# Refining a minibinder against Omp10

The target is Omp10, an outer membrane lipoprotein from Rhizobiaceae.

Target sequence: MKPLIFAALLAGAATLASCNSYDRAPVRPVAQAPQGVEGSWVDANGLVSTFSAGQFATRTTDTNTTMATGTYITQPGGLIEISLYSNISKSASKANCSLVTPRQLNCTSGSGAQFTLNRQG

Starting 69-residue minibinder: PPPPPPPGDDGFLPWIFPMSPDEMERLFRRFDRDDRRRRRRDDDEREEERRFRAARPYIRAYLERRRRR

Co-folded model of the target and the binder:
């Protein structure tokens, strides 16, 4: 009939049903579950790298100065390929990281240097 | 005895700053000379100096760790 006639049903069940539909809005709780590489990671020197939505950046923590930026692609098996541009060397580079635990990345640069990132927090 | 440090765990610095300590010192002298002469510096050179200056404490700590071996 009219929407007014079913108001009582909407009040009782609508909180659950409407909340379910509304809770399934585009804001997915992916940020609450570990998403592999997304988040902040610290290296042996105290530089912090962030991985978010395909974007990568490494910054100082005291001045928040960006040292390098780039993108990353996740691959099956916890493999991450980073395409990085160093604002210092003015050149593009790649690194391959492996997510060996939820809190540890083992990385190899294109020049063969190996380093570890640890999840911050 | 303490466990050995992981091999090649120098972080991003050797990748971002592929420079020896001597090259870093020469770069700083270059920036100081250019500023003192009031040479025209394009935006790229000013930005490079800012990034290098911001990274300097991290580079010094890294080089000090390596020197202790």
């Amino acid at each position: 009939m009219k929407p007014l006639i079913f108001a009582a049903l909407l009040a009782g069940a609508a909180t659950l049903a409407s909340c379910n539909s509304y809770d399934r809005a585009p804001v997915r709780p992916v940020a609450q579950a570990p998403q592999g590489v997304e988040g902040s990671w610290v290296d042996a020197n105290g530089l912090v790298s962030t991985f978010s939505a395909g974007q990568f950046a490494t910054r100082t923590t005291d001045t928040n100065t960006t040292m390098a930026t780039g993108t990353y692609i996740t691959q099956p098996g916890g493999l991450i390929e980073i395409s990085l541009y160093s604002n210092i060397s003015k050149s593009a580079s790649k690194a391959n990281c492996s997510l060996v635990t939820p809190r540890q990345l083992n990385c190899t640069s294109g020049s063969g240097a190996q380093f570890t990132l640890n999840r911050q927090g | 005895p303490p466990p050995p440090p992981p091999p090649g765990d120098d972080g991003f610095l050797p990748w971002i700053f592929p420079m020896s300590p001597d090259e870093m010192e020469r770069l700083f002298r270059r920036f100081d000379r250019d500023d003192r002469r009031r040479r025209r510096r394009d935006d790229d050179e000013r930005e490079e100096e800012r990034r290098f200056r911001a990274a300097r404490p991290y580079i010094r700590a890294y080089l000090e760790r390596r020197r202790r071996r």

The target's site is mostly strands, bearing nonpolar Leu47, Phe56, Met67 and Phe115, with loops that include Asn45, Asp62 and Ile88. Below, residues belong to the binder unless assigned to the target. However plausible, all structures and binding effects here are computed, not measured.

1. I16Q+R51N+Y58E gives a predicted loss against the starting design. Originally, Ile16 touches target Met67 and Ile88, Arg51 hydrogen-bonds to target Asn87, and Tyr58 to target Thr61 and Asp62. The variant cannot be placed reliably. Losing nonpolar surface and putting an acid near target Asp62 may both hurt.

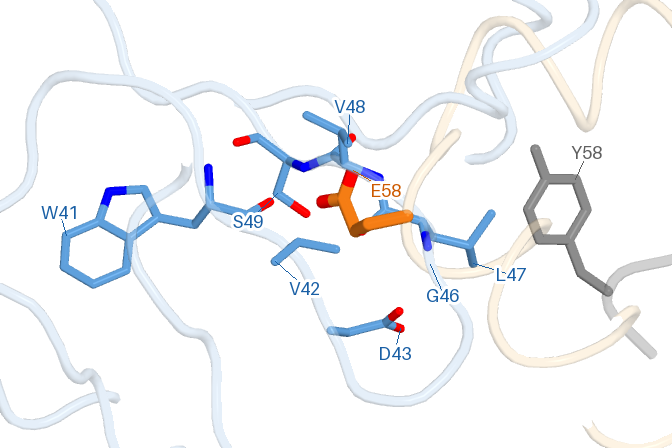
Y58E is overlaid on the earlier pose near target Gly46 and Leu47, with the old side chain gray, the new orange and the target blue. Here and below, any dashes link polar atoms that lie close in one sampled model; the description keeps to bonds found in a majority of the models.

2. G11A+A61R brings a predicted gain and becomes the running best. Gly11 only grazes the target, whereas Ala11 rests on target Ala113 and forms a backbone hydrogen bond with target Gln114. Arg61 reaches the backbone of target Asn45, where Ala61 has no lasting contact. Either swap, or both, could be responsible.

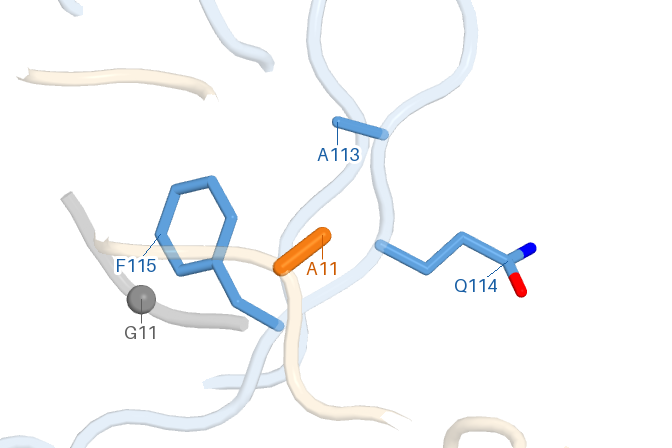
G11A is shown near target Ala113, Gln114 and Phe115, with the old binder overlaid on the new pose.

3. A predicted loss follows A11G+R51L. Leu51 removes a positive charge near target Lys90 and adds contacts with target Met67 and Ile88, which looks favorable. Gly11, however, surrenders alanine's hold on target Ala113 and Gln114, the likelier cause.

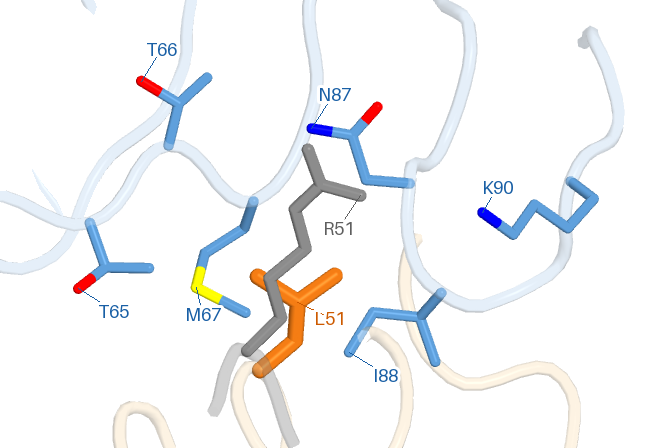
R51L is shown with target Met67, Asn87, Ile88 and Lys90.

4. P6S+F12N+Y58N produces a large predicted loss, with no dependable pose. Pro6 has no regular partner, but Phe12 in helix 1 lies against target Leu47, Phe115 and Leu117, and Tyr58 in helix 3 covers target Gly46, Leu47 and Thr60. Small, polar asparagines probably cannot replace this aromatic packing.

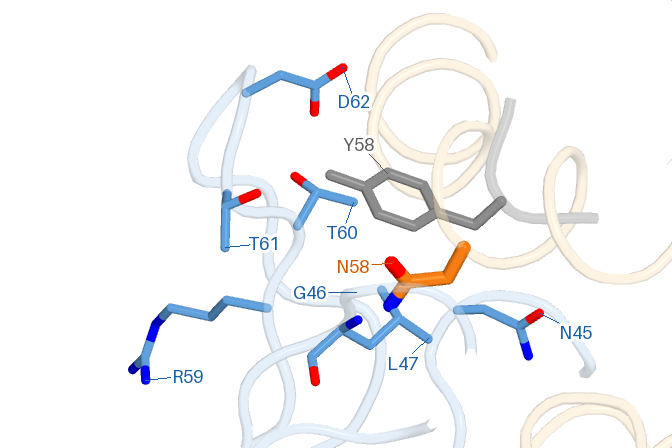
Y58N is overlaid on the earlier pose near target Thr60, Thr61 and Asp62.

5. W15F+R51L is a predicted loss. Trp15 contacts target Ile82, Leu84 and Phe115 and hydrogen-bonds to target Ser93; Phe15 instead meets target Ile88. Leu51, like arginine, touches target Asn87. The binder shifts and Ala11 leaves target Ala113, so the rearrangement may matter more than any single contact.

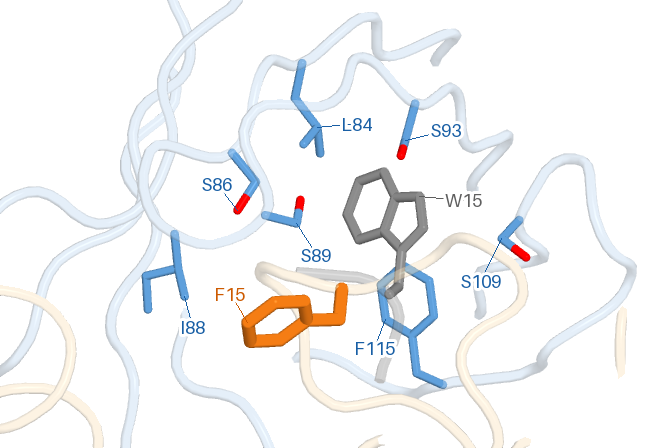
W15F is shown with target Leu84, Ile88, Ser93 and Phe115.

6. With F12E+I16K+R65E, the predicted loss is large and the pose uncertain. Arg65 only brushes the target, but Phe12 occupies a largely nonpolar patch and Ile16 sits against target Ala68. Burying charges at those two positions would plausibly be costly.

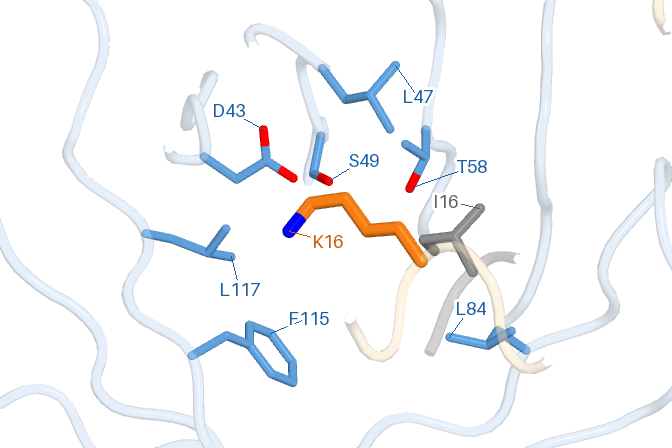
I16K is shown with target Leu47, Thr58 and Phe115.

7. P5H+A11I+R65S also gives a large predicted loss, leaving no trustworthy placement. Pro5 and Arg65 make only glancing contacts, so suspicion falls on position 11. Branched isoleucine may not fit where alanine closely approaches the backbone of target Gln114.

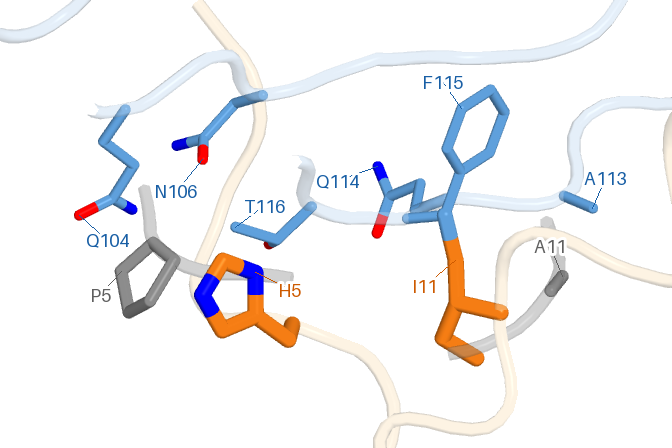
A11I and P5H are shown with target Asn106, Ala113 and Gln114.

8. P18G yields a predicted gain and is carried forward. In the loop after helix 1, Pro18 leans on target Ser89, which Gly18 hardly reaches. Elsewhere, Leu13, Ile16 and Met19 pick up target Asn45, Thr58 and Ile88, respectively. A more flexible loop may let these neighbors settle.

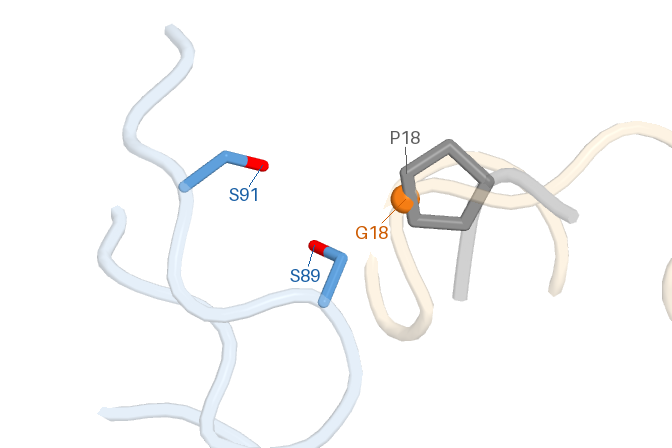
P18G is shown with target Ser89 and Ser91.

9. A11V+L13K+R61H leads to a large predicted loss, and no reliable pose emerges. The swaps put a branched side chain beside target Ala113, replace leucine with a charge by target Leu47, and remove the arginine bonded to target Asn45. Crowding at position 11 would fit variant 7, but any of these could contribute.

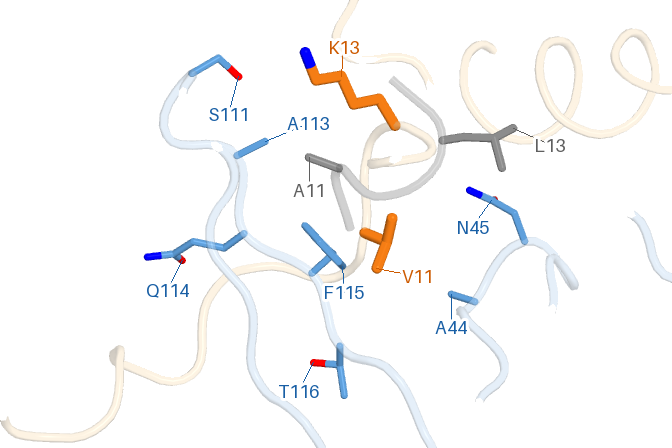
A11V and L13K are shown with target Asn45, Ala113 and Gln114.

10. W15T+R51L+F52L delivers a predicted gain, and all three swaps join the running best. Of tryptophan's broad contacts, Thr15 keeps only target Phe115, while Leu52 gives up phenylalanine's contact with target Ile88. Leu51 adds target Met67 to arginine's partners, and Glu47 forms a salt bridge with target Lys90. Relieving repulsion near that lysine may help, yet R51L also appears in variants 3 and 5, so any benefit seems to depend on the accompanying swaps.

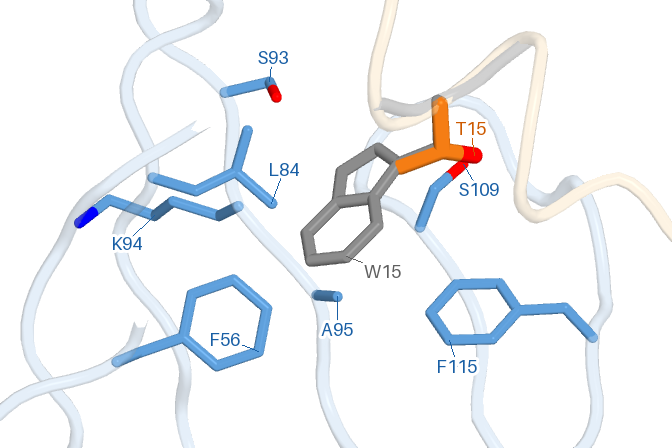
W15T is shown with target Phe56, Leu84, Ser93 and Phe115.

11. D9S+R41L results in a predicted loss. Both are loop positions, and neither residue at 41 engages the target. Asp9 skims target Gln114, whereas Ser9 contacts target Phe115. Meanwhile Asp10 trades target Phe115 and Thr116 for a backbone bond to target Gln114, perhaps a poor exchange.

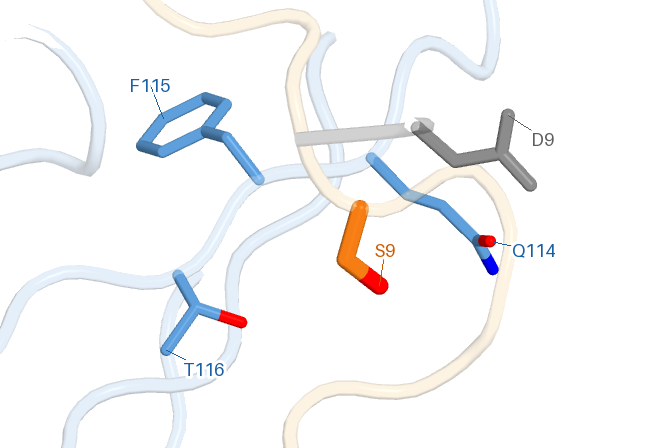
D9S is shown near target Gln114, Phe115 and Thr116, with the old binder overlaid on the new pose.

12. For P5F+D10L, the outcome is a predicted loss. Position 5 moves from target Phe115 to target Asn106. Leu10 removes a negative charge near target Asp43, but forfeits aspartate's packing and its hydrogen bond to the backbone of target Thr116. Those contacts may outweigh the repulsion.

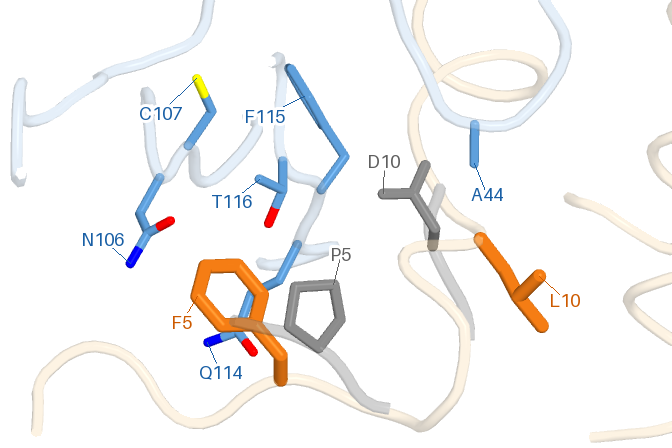
P5F and D10L are shown with target Ala44, Asn106, Phe115 and Thr116.

13. E64R leaves predicted binding essentially unchanged and is not kept. Neither side chain at this helix 3 position makes lasting contact with the target, which probably explains why reversing the charge matters little.

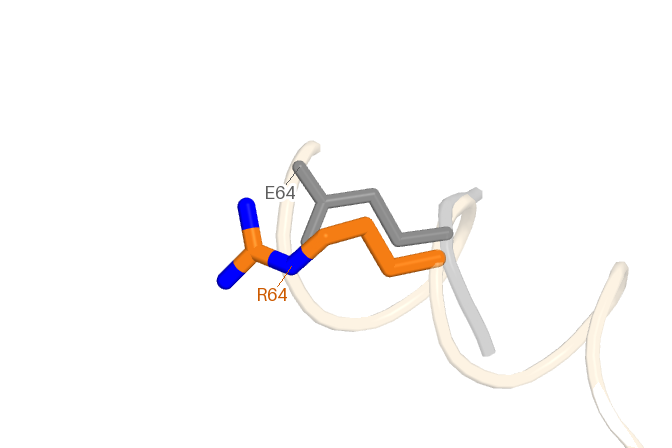
E64R is shown with no target residue close enough to draw.

14. G8S+M19L+R41L registers a predicted loss. Positions 8 and 41 stay off the target, while Leu19 sits more firmly on target Ile88 than methionine does. Although Leu13 and Phe17 add contacts, Asp10 loses its bond to target Thr116, Ile16 leaves target Met67, and Glu47's salt bridge breaks. These indirect changes may explain the result.

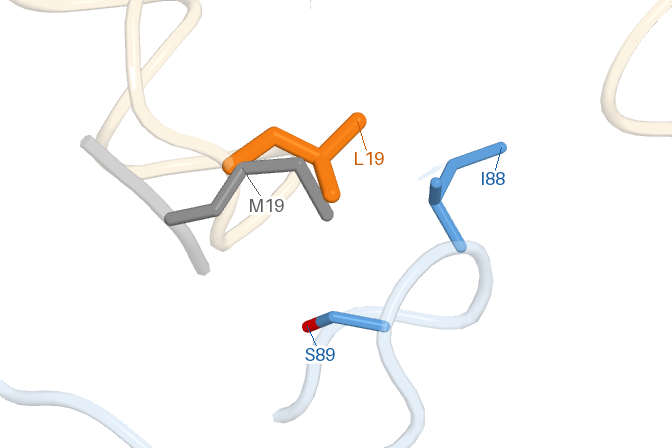
M19L is shown with target Ile88 and Ser89.

15. L13F is predicted to be about neutral, so leucine stays. The ring keeps target Leu47 and adds target Asn45. New contacts at Ala11 and Phe17 come with lost ones at Asp10, Thr15 and Ile16, apparently an even trade.

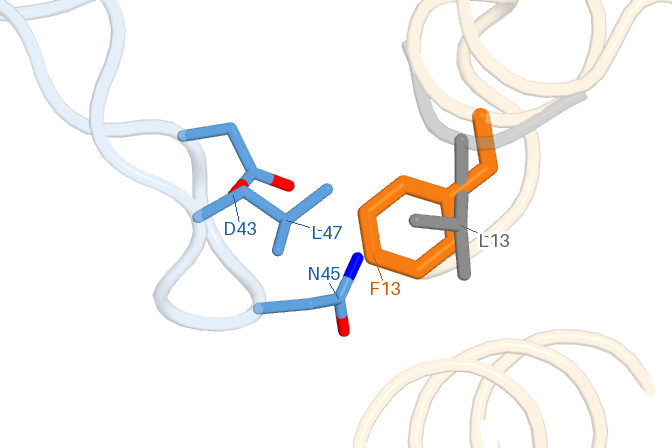
L13F is shown with target Asp43, Asn45 and Leu47.

16. A large predicted loss accompanies G8S+E48A+R69Q. Glu48 in helix 3 only grazes target Ile88, Ala48 has no stable partner, and positions 8 and 69 remain unengaged. The contacts do not explain this result.

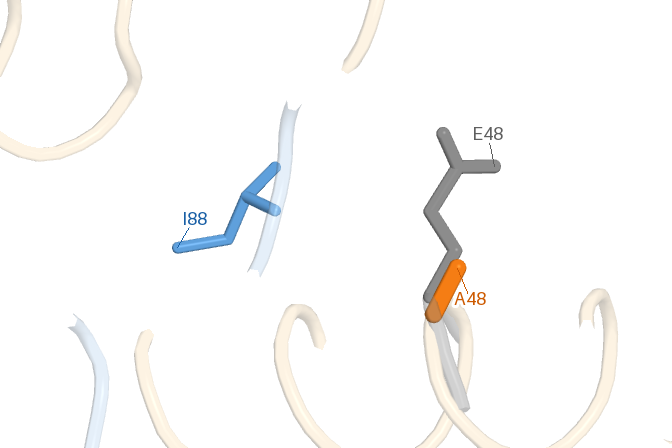
E48A is shown with target Ile88.

The overall best is variant 10, which carries G11A+W15T+P18G+R51L+F52L+A61R. It shows a large predicted gain over the start, and its interface is modelled with confidence.

Final sequence: PPPPPPPGDDAFLPTIFGMSPDEMERLFRRFDRDDRRRRRRDDDEREEERLLRAARPYIRRYLERRRRR

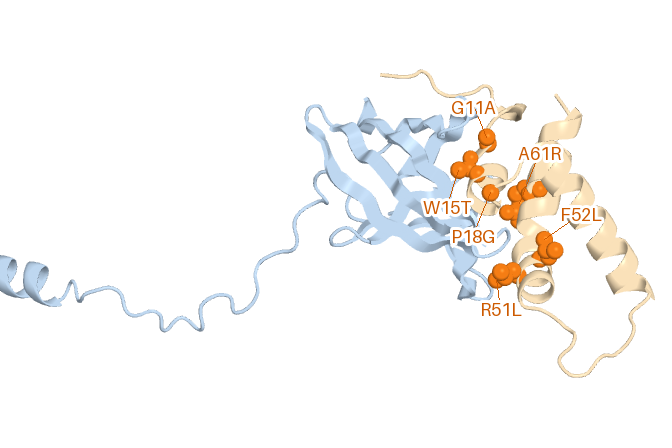
The final complex has the target in pale blue, the binder in pale orange and side chains that differ from the start as orange spheres.

The predictions favor a binder that grips this target with helices 1 and 3. In helix 1, they favor small Ala11 against target Ala113 and Gln114, aromatic Phe12 over target Leu47, Phe115 and Leu117, and nonpolar Ile16 and Phe17 by target Met67 and Ile88. Position 13 accepts leucine or phenylalanine, position 15 can be as small as threonine in the final combination, and glycine is preferred to proline at 18.

In helix 3, the favored arrangement has Tyr58 both packing and hydrogen-bonding at target Asp62, Arg61 reaching target Asn45, Leu51 on target Met67 and Ile88, and Glu47 paired with target Lys90. The predictions discourage glycine or branched residues at 11, polar or charged replacements at 12, 16 and 58, and loop swaps that pull Asp10 off target Phe115. Most of these preferences come from combined swaps, so the share owed to each position remains an inference.